# Designing a nanobody against an Acidimicrobiales DNA-binding protein

The target, a DNA-binding protein from Acidimicrobiales: MPRIEPPVTPLAEPYWEATRPEEPVAQRCGSCDGFVWYPREACPHCLSADLRWEPLAGTGTIYTFNVMRKPGNPMMGDEVPYVVGLVDLDEGIRMTTNIVGADPSSLRCDQRVAVDWSEELSDGRRLPVFRPADD

The starting nanobody, numbered sequentially along its chain: QVQLAETGGGLVQPGGARTLSCAASESDFIIIYEGWYRQAPGKPRELVAEIDLFGKEVYGDSLKGRFTISRDNAANTVNLQMNNLAPEDTALYYCNANYELPGGFAEYWGQGTQVTVSS

Co-folded model of the target and the binder:
Amino acid sequence: MPRIEPPVTPLAEPYWEATRPEEPVAQRCGSCDGFVWYPREACPHCLSADLRWEPLAGTGTIYTFNVMRKPGNPMMGDEVPYVVGLVDLDEGIRMTTNIVGADPSSLRCDQRVAVDWSEELSDGRRLPVFRPADD
Amino acid sequence: QVQLAETGGGLVQPGGARTLSCAASESDFIIIYEGWYRQAPGKPRELVAEIDLFGKEVYGDSLKGRFTISRDNAANTVNLQMNNLAPEDTALYYCNANYELPGGFAEYWGQGTQVTVSS
């Protein structure tokens, strides 16, 4: 099955537009200094409206992962096996993503990963997935 | 595709109450937050209520106390209890749901259900 591509809404537009030049970004609260993974109008931690889009390093560690051997995610269509992981980004965001570029049997929790921009959507956006990193 | 369906709209007398319900079609996506918005003729769309996956509730200005949002996980619905309705609450009420996807997010809207408070 073809991958279903997420819609772009005004609130999430800066996130998706930054994927075109391969820039990982997220909102950061100007009041409590935390990063916010899901685009919001107000900080979910302190309710401040002072949220600014800021760049991320694109690096983190695998918290956990699962190897999917049956289709069940419309974003992946029917391509199996694929890896869904929780990645703890260095900035303190826990992100759900795919882990690519390695045999799934070789993956380990706590392994370092970096953003991979090879997945291009039909409208020119790139899906930020992650691959094992040497360092 | 996720489909959101609002029900419970209609005509209500001033001072009355009404419960709106939003049912989401089956999906493997995880809802991060969801809520209700409304739009009266000639006015911008405004937040009514929102609930996140931890149960934290946010309400639009002056609506807290009269309006209550809740989630029914067994039915996969988000509900809006509206009390002490007044003509200024007349609007098209929309359901909104925000989902976690690998590498991103998706936002979906229902088509809306009309609530009309008669005078």

All structures and effects on binding described here are computed predictions, not measurements.

## CDR3 and its CDR1 neighbors

Q: What happens when the nanobody receives E100D and F105Y?

A: The calculation disfavors the pair. In the starting design, E100 hydrogen-bonds to target Y38 and T96, while F105 rests against target A12, Y15, W37, Y38 and P39. The variant cannot be placed reliably. Aspartate may fall short of those partners, or tyrosine's hydroxyl may suit the largely nonpolar patch poorly.

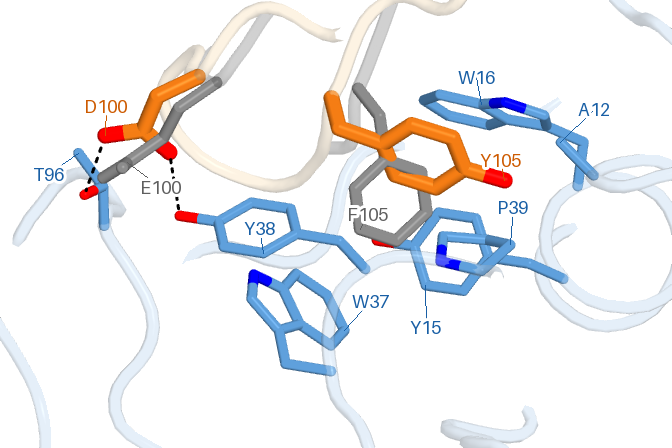
F105Y and E100D near target Y15, W37, Y38 and T96, with old side chains gray, new ones orange and target residues blue. Only one of the repeated predictions is pictured each time, with dashes for its possible hydrogen bonds; the discussion ignores those that don't recur across predictions.

Q: How do F29L and F105L compare with the starting design?

A: They are disfavored, and the binding mode becomes uncertain. F29, in CDR1, had touched target P74 and M75. Leucine keeps both positions hydrophobic, but probably offers less packing surface than a flat ring.

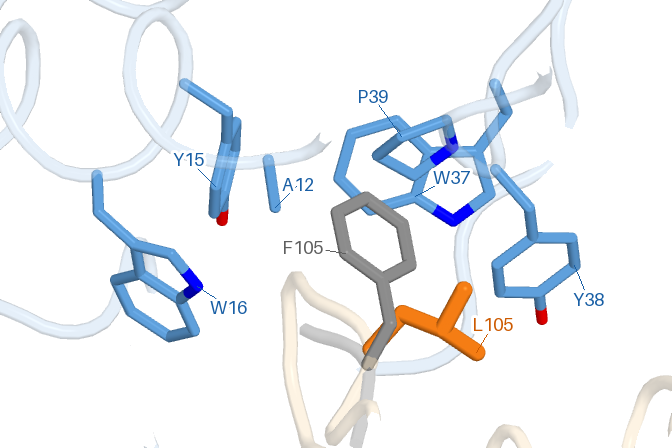
F105L beside target Y15, W37, Y38 and P39.

Q: What comes of L101I with P102I?

A: This step is favored and becomes the best design so far. Position 101 keeps target P6 and trades M75 for W16. Position 102, which touched only target T97, now also reaches V84 and N98, so the larger nonpolar side chain may fill that space better. Binder F29 also exchanges target M75 for I4.

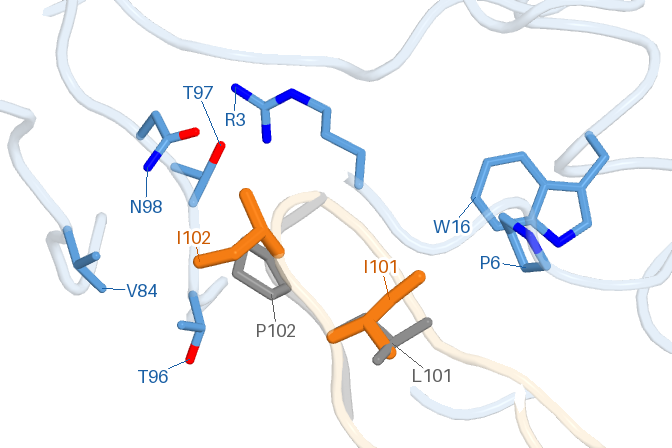
P102I and L101I among target P6, W16, V84, T97 and N98.

Q: How does that design respond to Y33D and F105M?

A: The calculation strongly disfavors the result and finds no dependable arrangement. Binder Y33 had lain against target R40, and F105 against the aromatic patch of target Y15, W37 and Y38. Aspartate could in principle pair with arginine, but losing two rings probably costs more.

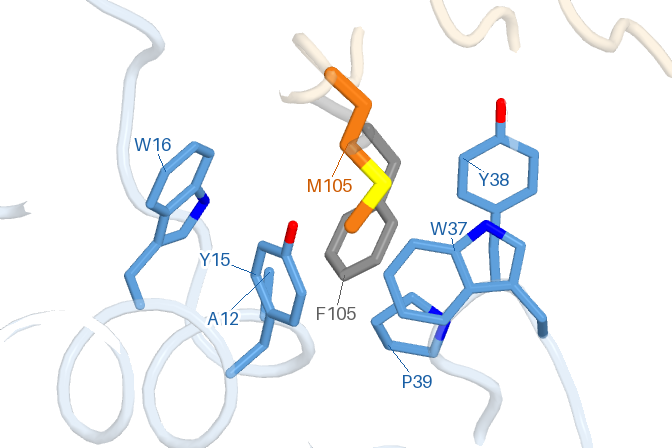
F105M near target Y15, W37, Y38 and P39.

Q: What about G103S together with F105D?

A: These too are heavily disfavored, with no clear docking position. The backbone of binder G103 had hydrogen-bonded to target Y15 and to the backbone of target T96. Serine might disturb those bonds, while aspartate puts a charge, costly to bury, where a nonpolar ring had been.

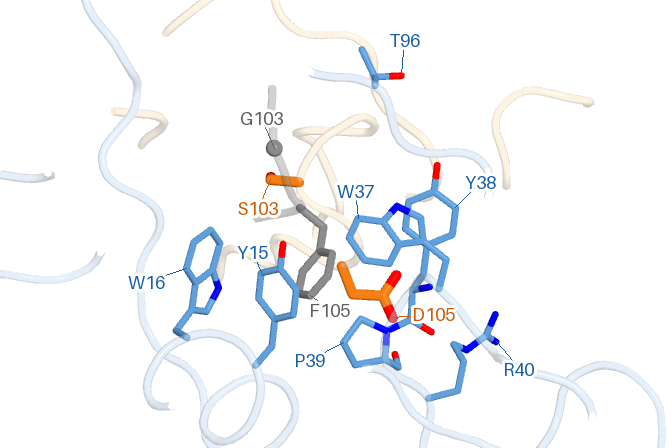
G103S and F105D laid onto the earlier design's pose, near target Y15, W37, Y38 and T96.

Q: What is the effect of I102L and Y108F?

A: The pair is disfavored relative to the best design so far. Binder I102 had contacted target V84, T97 and N98, and Y108 had touched target P7. Moving a branch and removing a hydroxyl are modest changes, and the old contacts do not explain why the variant has no reliable placement.

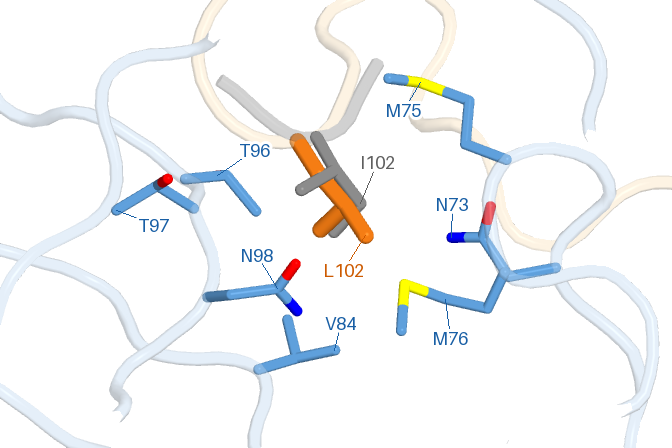
I102L beside target V84, T97 and N98.

## The interface rim and the base of CDR3

Q: How do D28G in CDR1 and Y59F in CDR2 fare?

A: The calculation favors them, and both are carried forward. Neither position touches the target consistently, before or after. Binder F29, I101 and I102 all gain contact with target M75, which suggests an indirect effect, perhaps from glycine letting CDR1 settle differently.

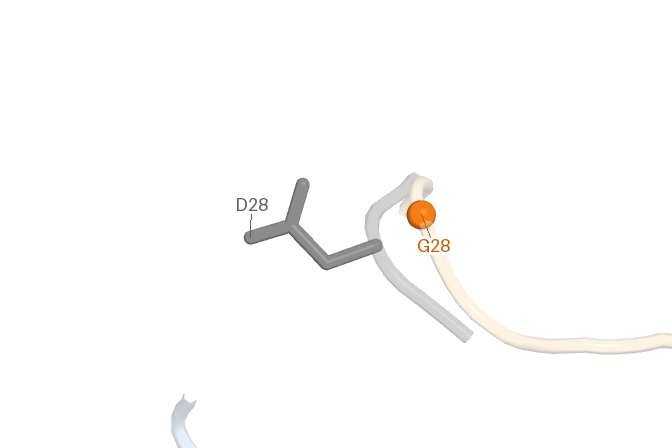
D28G, with no target residue close enough to be drawn.

Q: What follows from Y33T and Y108L?

A: This combination is disfavored by a wide margin, and its position on the target is unresolved. The binder's two tyrosines had packed against target R40 and P7. Smaller side chains probably cannot reproduce the broad faces that rings present to arginine and proline.

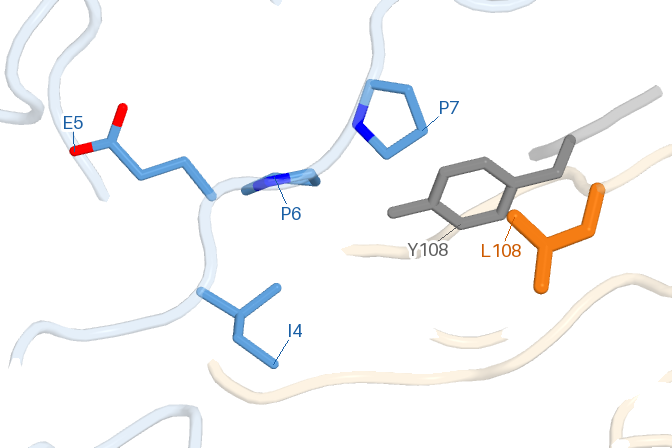
Y108L near target I4, E5, P6 and P7.

## The middle of CDR3 and the contacts around it

Q: What does the calculation make of G103S with G104F?

A: It strongly disfavors them and yields no trustworthy complex. Binder G103 had supplied backbone hydrogen bonds to target Y15 and T96, while G104 only grazed target Y15, W16 and W37. A ring at 104 may lack room or distort the turn, though the serine could also contribute.

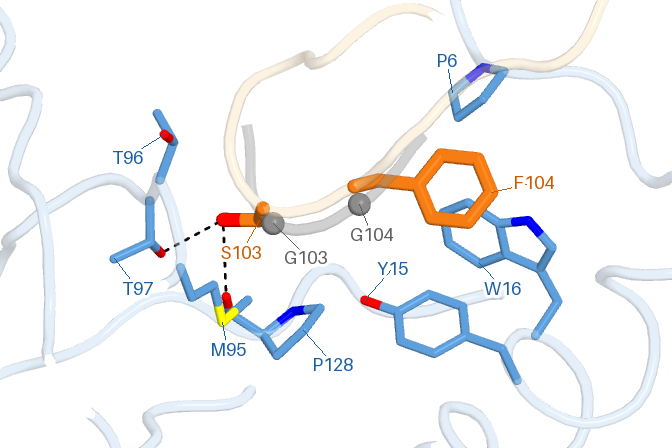
G103S and G104F near target Y15, W16 and T96.

Q: Where do F105W and E107D leave the design?

A: Disfavored, although the variant still docks. Tryptophan keeps target Y15, W37, Y38 and P39 but loses A12 and W16, so a larger ring need not touch more. The shorter D107 retains the hydrogen bond to target T9 without the packing.

Binder Y33 gains a hydrogen bond to the backbone of target P39. However, binder Q1 loses its bond to the backbone of target E5, and binder F29 and I102 let go of target I4 and M75, respectively.

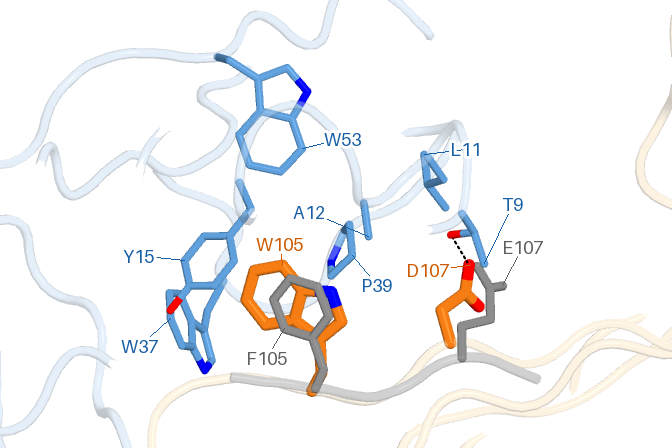
F105W and E107D near target T9, A12, Y15, W37 and P39.

Q: What happens with Y33L and F105Y?

A: The calculation disfavors this step. Binder L33 has no stable contact where tyrosine touched target R40, and the salt bridge from binder E50 to R40 disappears, suggesting that the ring helped position the arginine. Y105 holds only target Y38 and P39, giving up A12, Y15, W16 and W37. Binder Q1 again loses its hydrogen bond, while E26 picks up target P74.

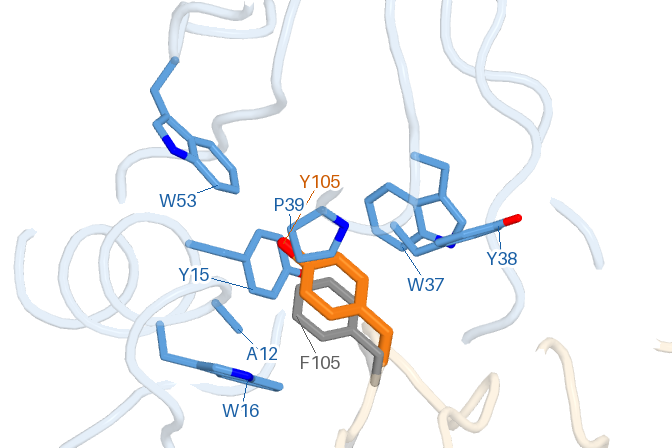
F105Y beside target Y15, W37, Y38 and P39.

Q: How do I102T and G103M compare with the best design so far?

A: They are strongly favored and carried forward, with the nanobody shifting on the target. Position 102 gives up packing on target M75, V84, T97 and N98 and instead hydrogen-bonds to the backbone of target I4. M103 trades glycine's backbone bonds for packing on target T96 and T97.

In the new orientation, binder framework residue Y37 packs on target E41 and bonds to the backbone of A42, while binder Y33 bonds to the backbone of target P39. Binder Q1, F29 and E100 lose their links to target E5, I4 and T96, respectively. The gain may come from this reseating as a whole, and neither replacement can be credited alone.

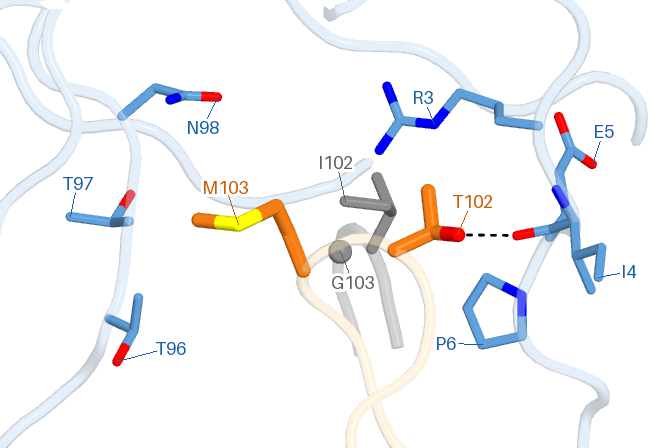
I102T and G103M near target I4, T96 and T97, with the old binder laid onto the new pose.

Q: What results from T102F and A106L?

A: The calculation sharply disfavors them, and the docking becomes uncertain. Phenylalanine lacks a hydroxyl, the likely source of binder T102's bond to the backbone of target I4. Leucine may crowd the spot where the small A106 touched target P7.

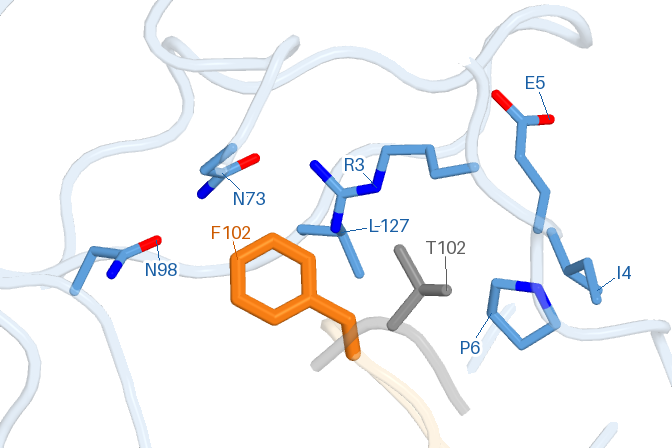
T102F laid onto the earlier design's pose, near target R3, I4, E5 and P6.

Q: And I101L with F105M?

A: This pairing is disfavored. Position 101 moves from target I4 and P6 to M75, and M105 keeps target Y15, Y38 and P39 but loses A12 and W37. Binder N98 and E100 gain contacts with target Y38, and E100 with T96 too. Yet binder T102 loses its hydrogen bond, and binder M103 and Y37 release target T97 and A42. The loop seems to slip from its seat.

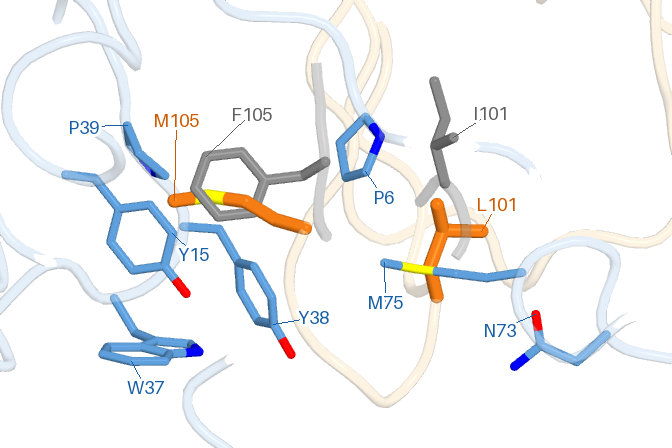
F105M and I101L near target P6, Y15, Y38, P39 and M75.

Q: What do I32L and F105G do?

A: They are strongly disfavored, leaving no convincing binding mode. Binder I32 had packed on target Y38, which F105 also touched. Glycine removes the whole side chain from the aromatic patch, plausibly the greater loss, although leucine's effect is not tested separately.

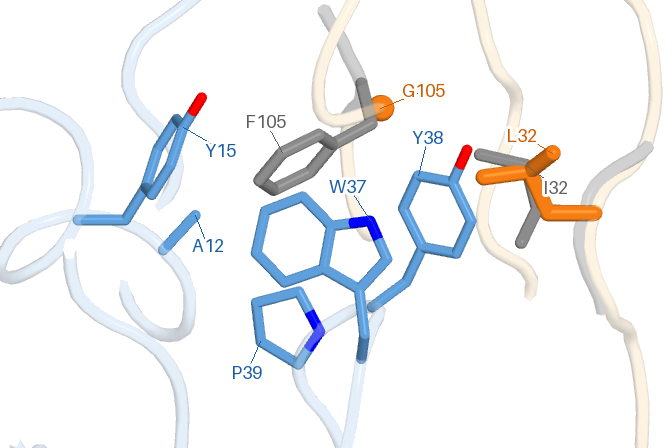
F105G and I32L laid onto the earlier design's pose, near target Y15, W37, Y38 and P39.

## The whole interface

The best design overall carries D28G, Y59F, L101I, P102T and G103M. The calculation favors it strongly over the start and predicts its interface with confidence.

Its sequence is: QVQLAETGGGLVQPGGARTLSCAASESGFIIIYEGWYRQAPGKPRELVAEIDLFGKEVFGDSLKGRFTISRDNAANTVNLQMNNLAPEDTALYYCNANYEITMGFAEYWGQGTQVTVSS

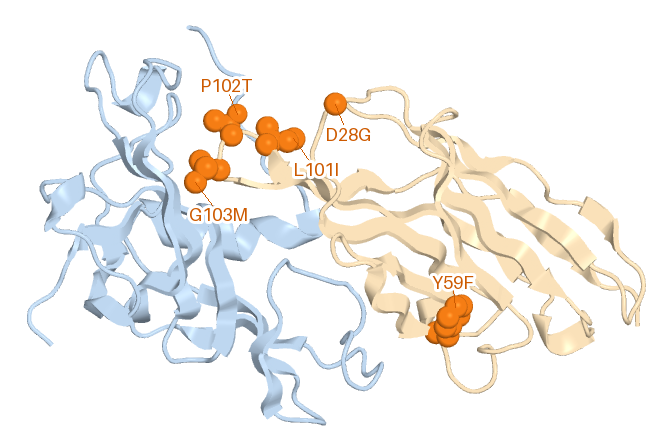
The final complex, with the target pale blue, the binder pale orange and side chains that differ from the start as orange spheres.

The predictions favor phenylalanine at binder position 105, against target A12, Y15, W37, Y38 and P39. Every variant that replaced it was disfavored, though each also carried another replacement. Nearby, they favor I32 on target Y38 and a tyrosine at 33 that packs on target Y38 and R40 and bonds to the backbone of P39.

Along CDR3, the favored pattern is a branched nonpolar I101 on target I4 and P6, a small polar T102 at the backbone of I4, and a flexible nonpolar M103 on target T96 and T97. A small A106 meets target P7, and the long E107 hydrogen-bonds to target T9 and the backbone of L11.

Complementary charges complete the modelled interface, with binder E50 pairing with target R40 and binder R45 with target E41. The framework rings Y37 and W109 also pack on that glutamate.

The predictions argue against giving up the rings at 33 and 105, putting charge into the aromatic patch, or adding bulk at 104 or 106. These cautions are inferences, since every replacement was tried as part of a pair.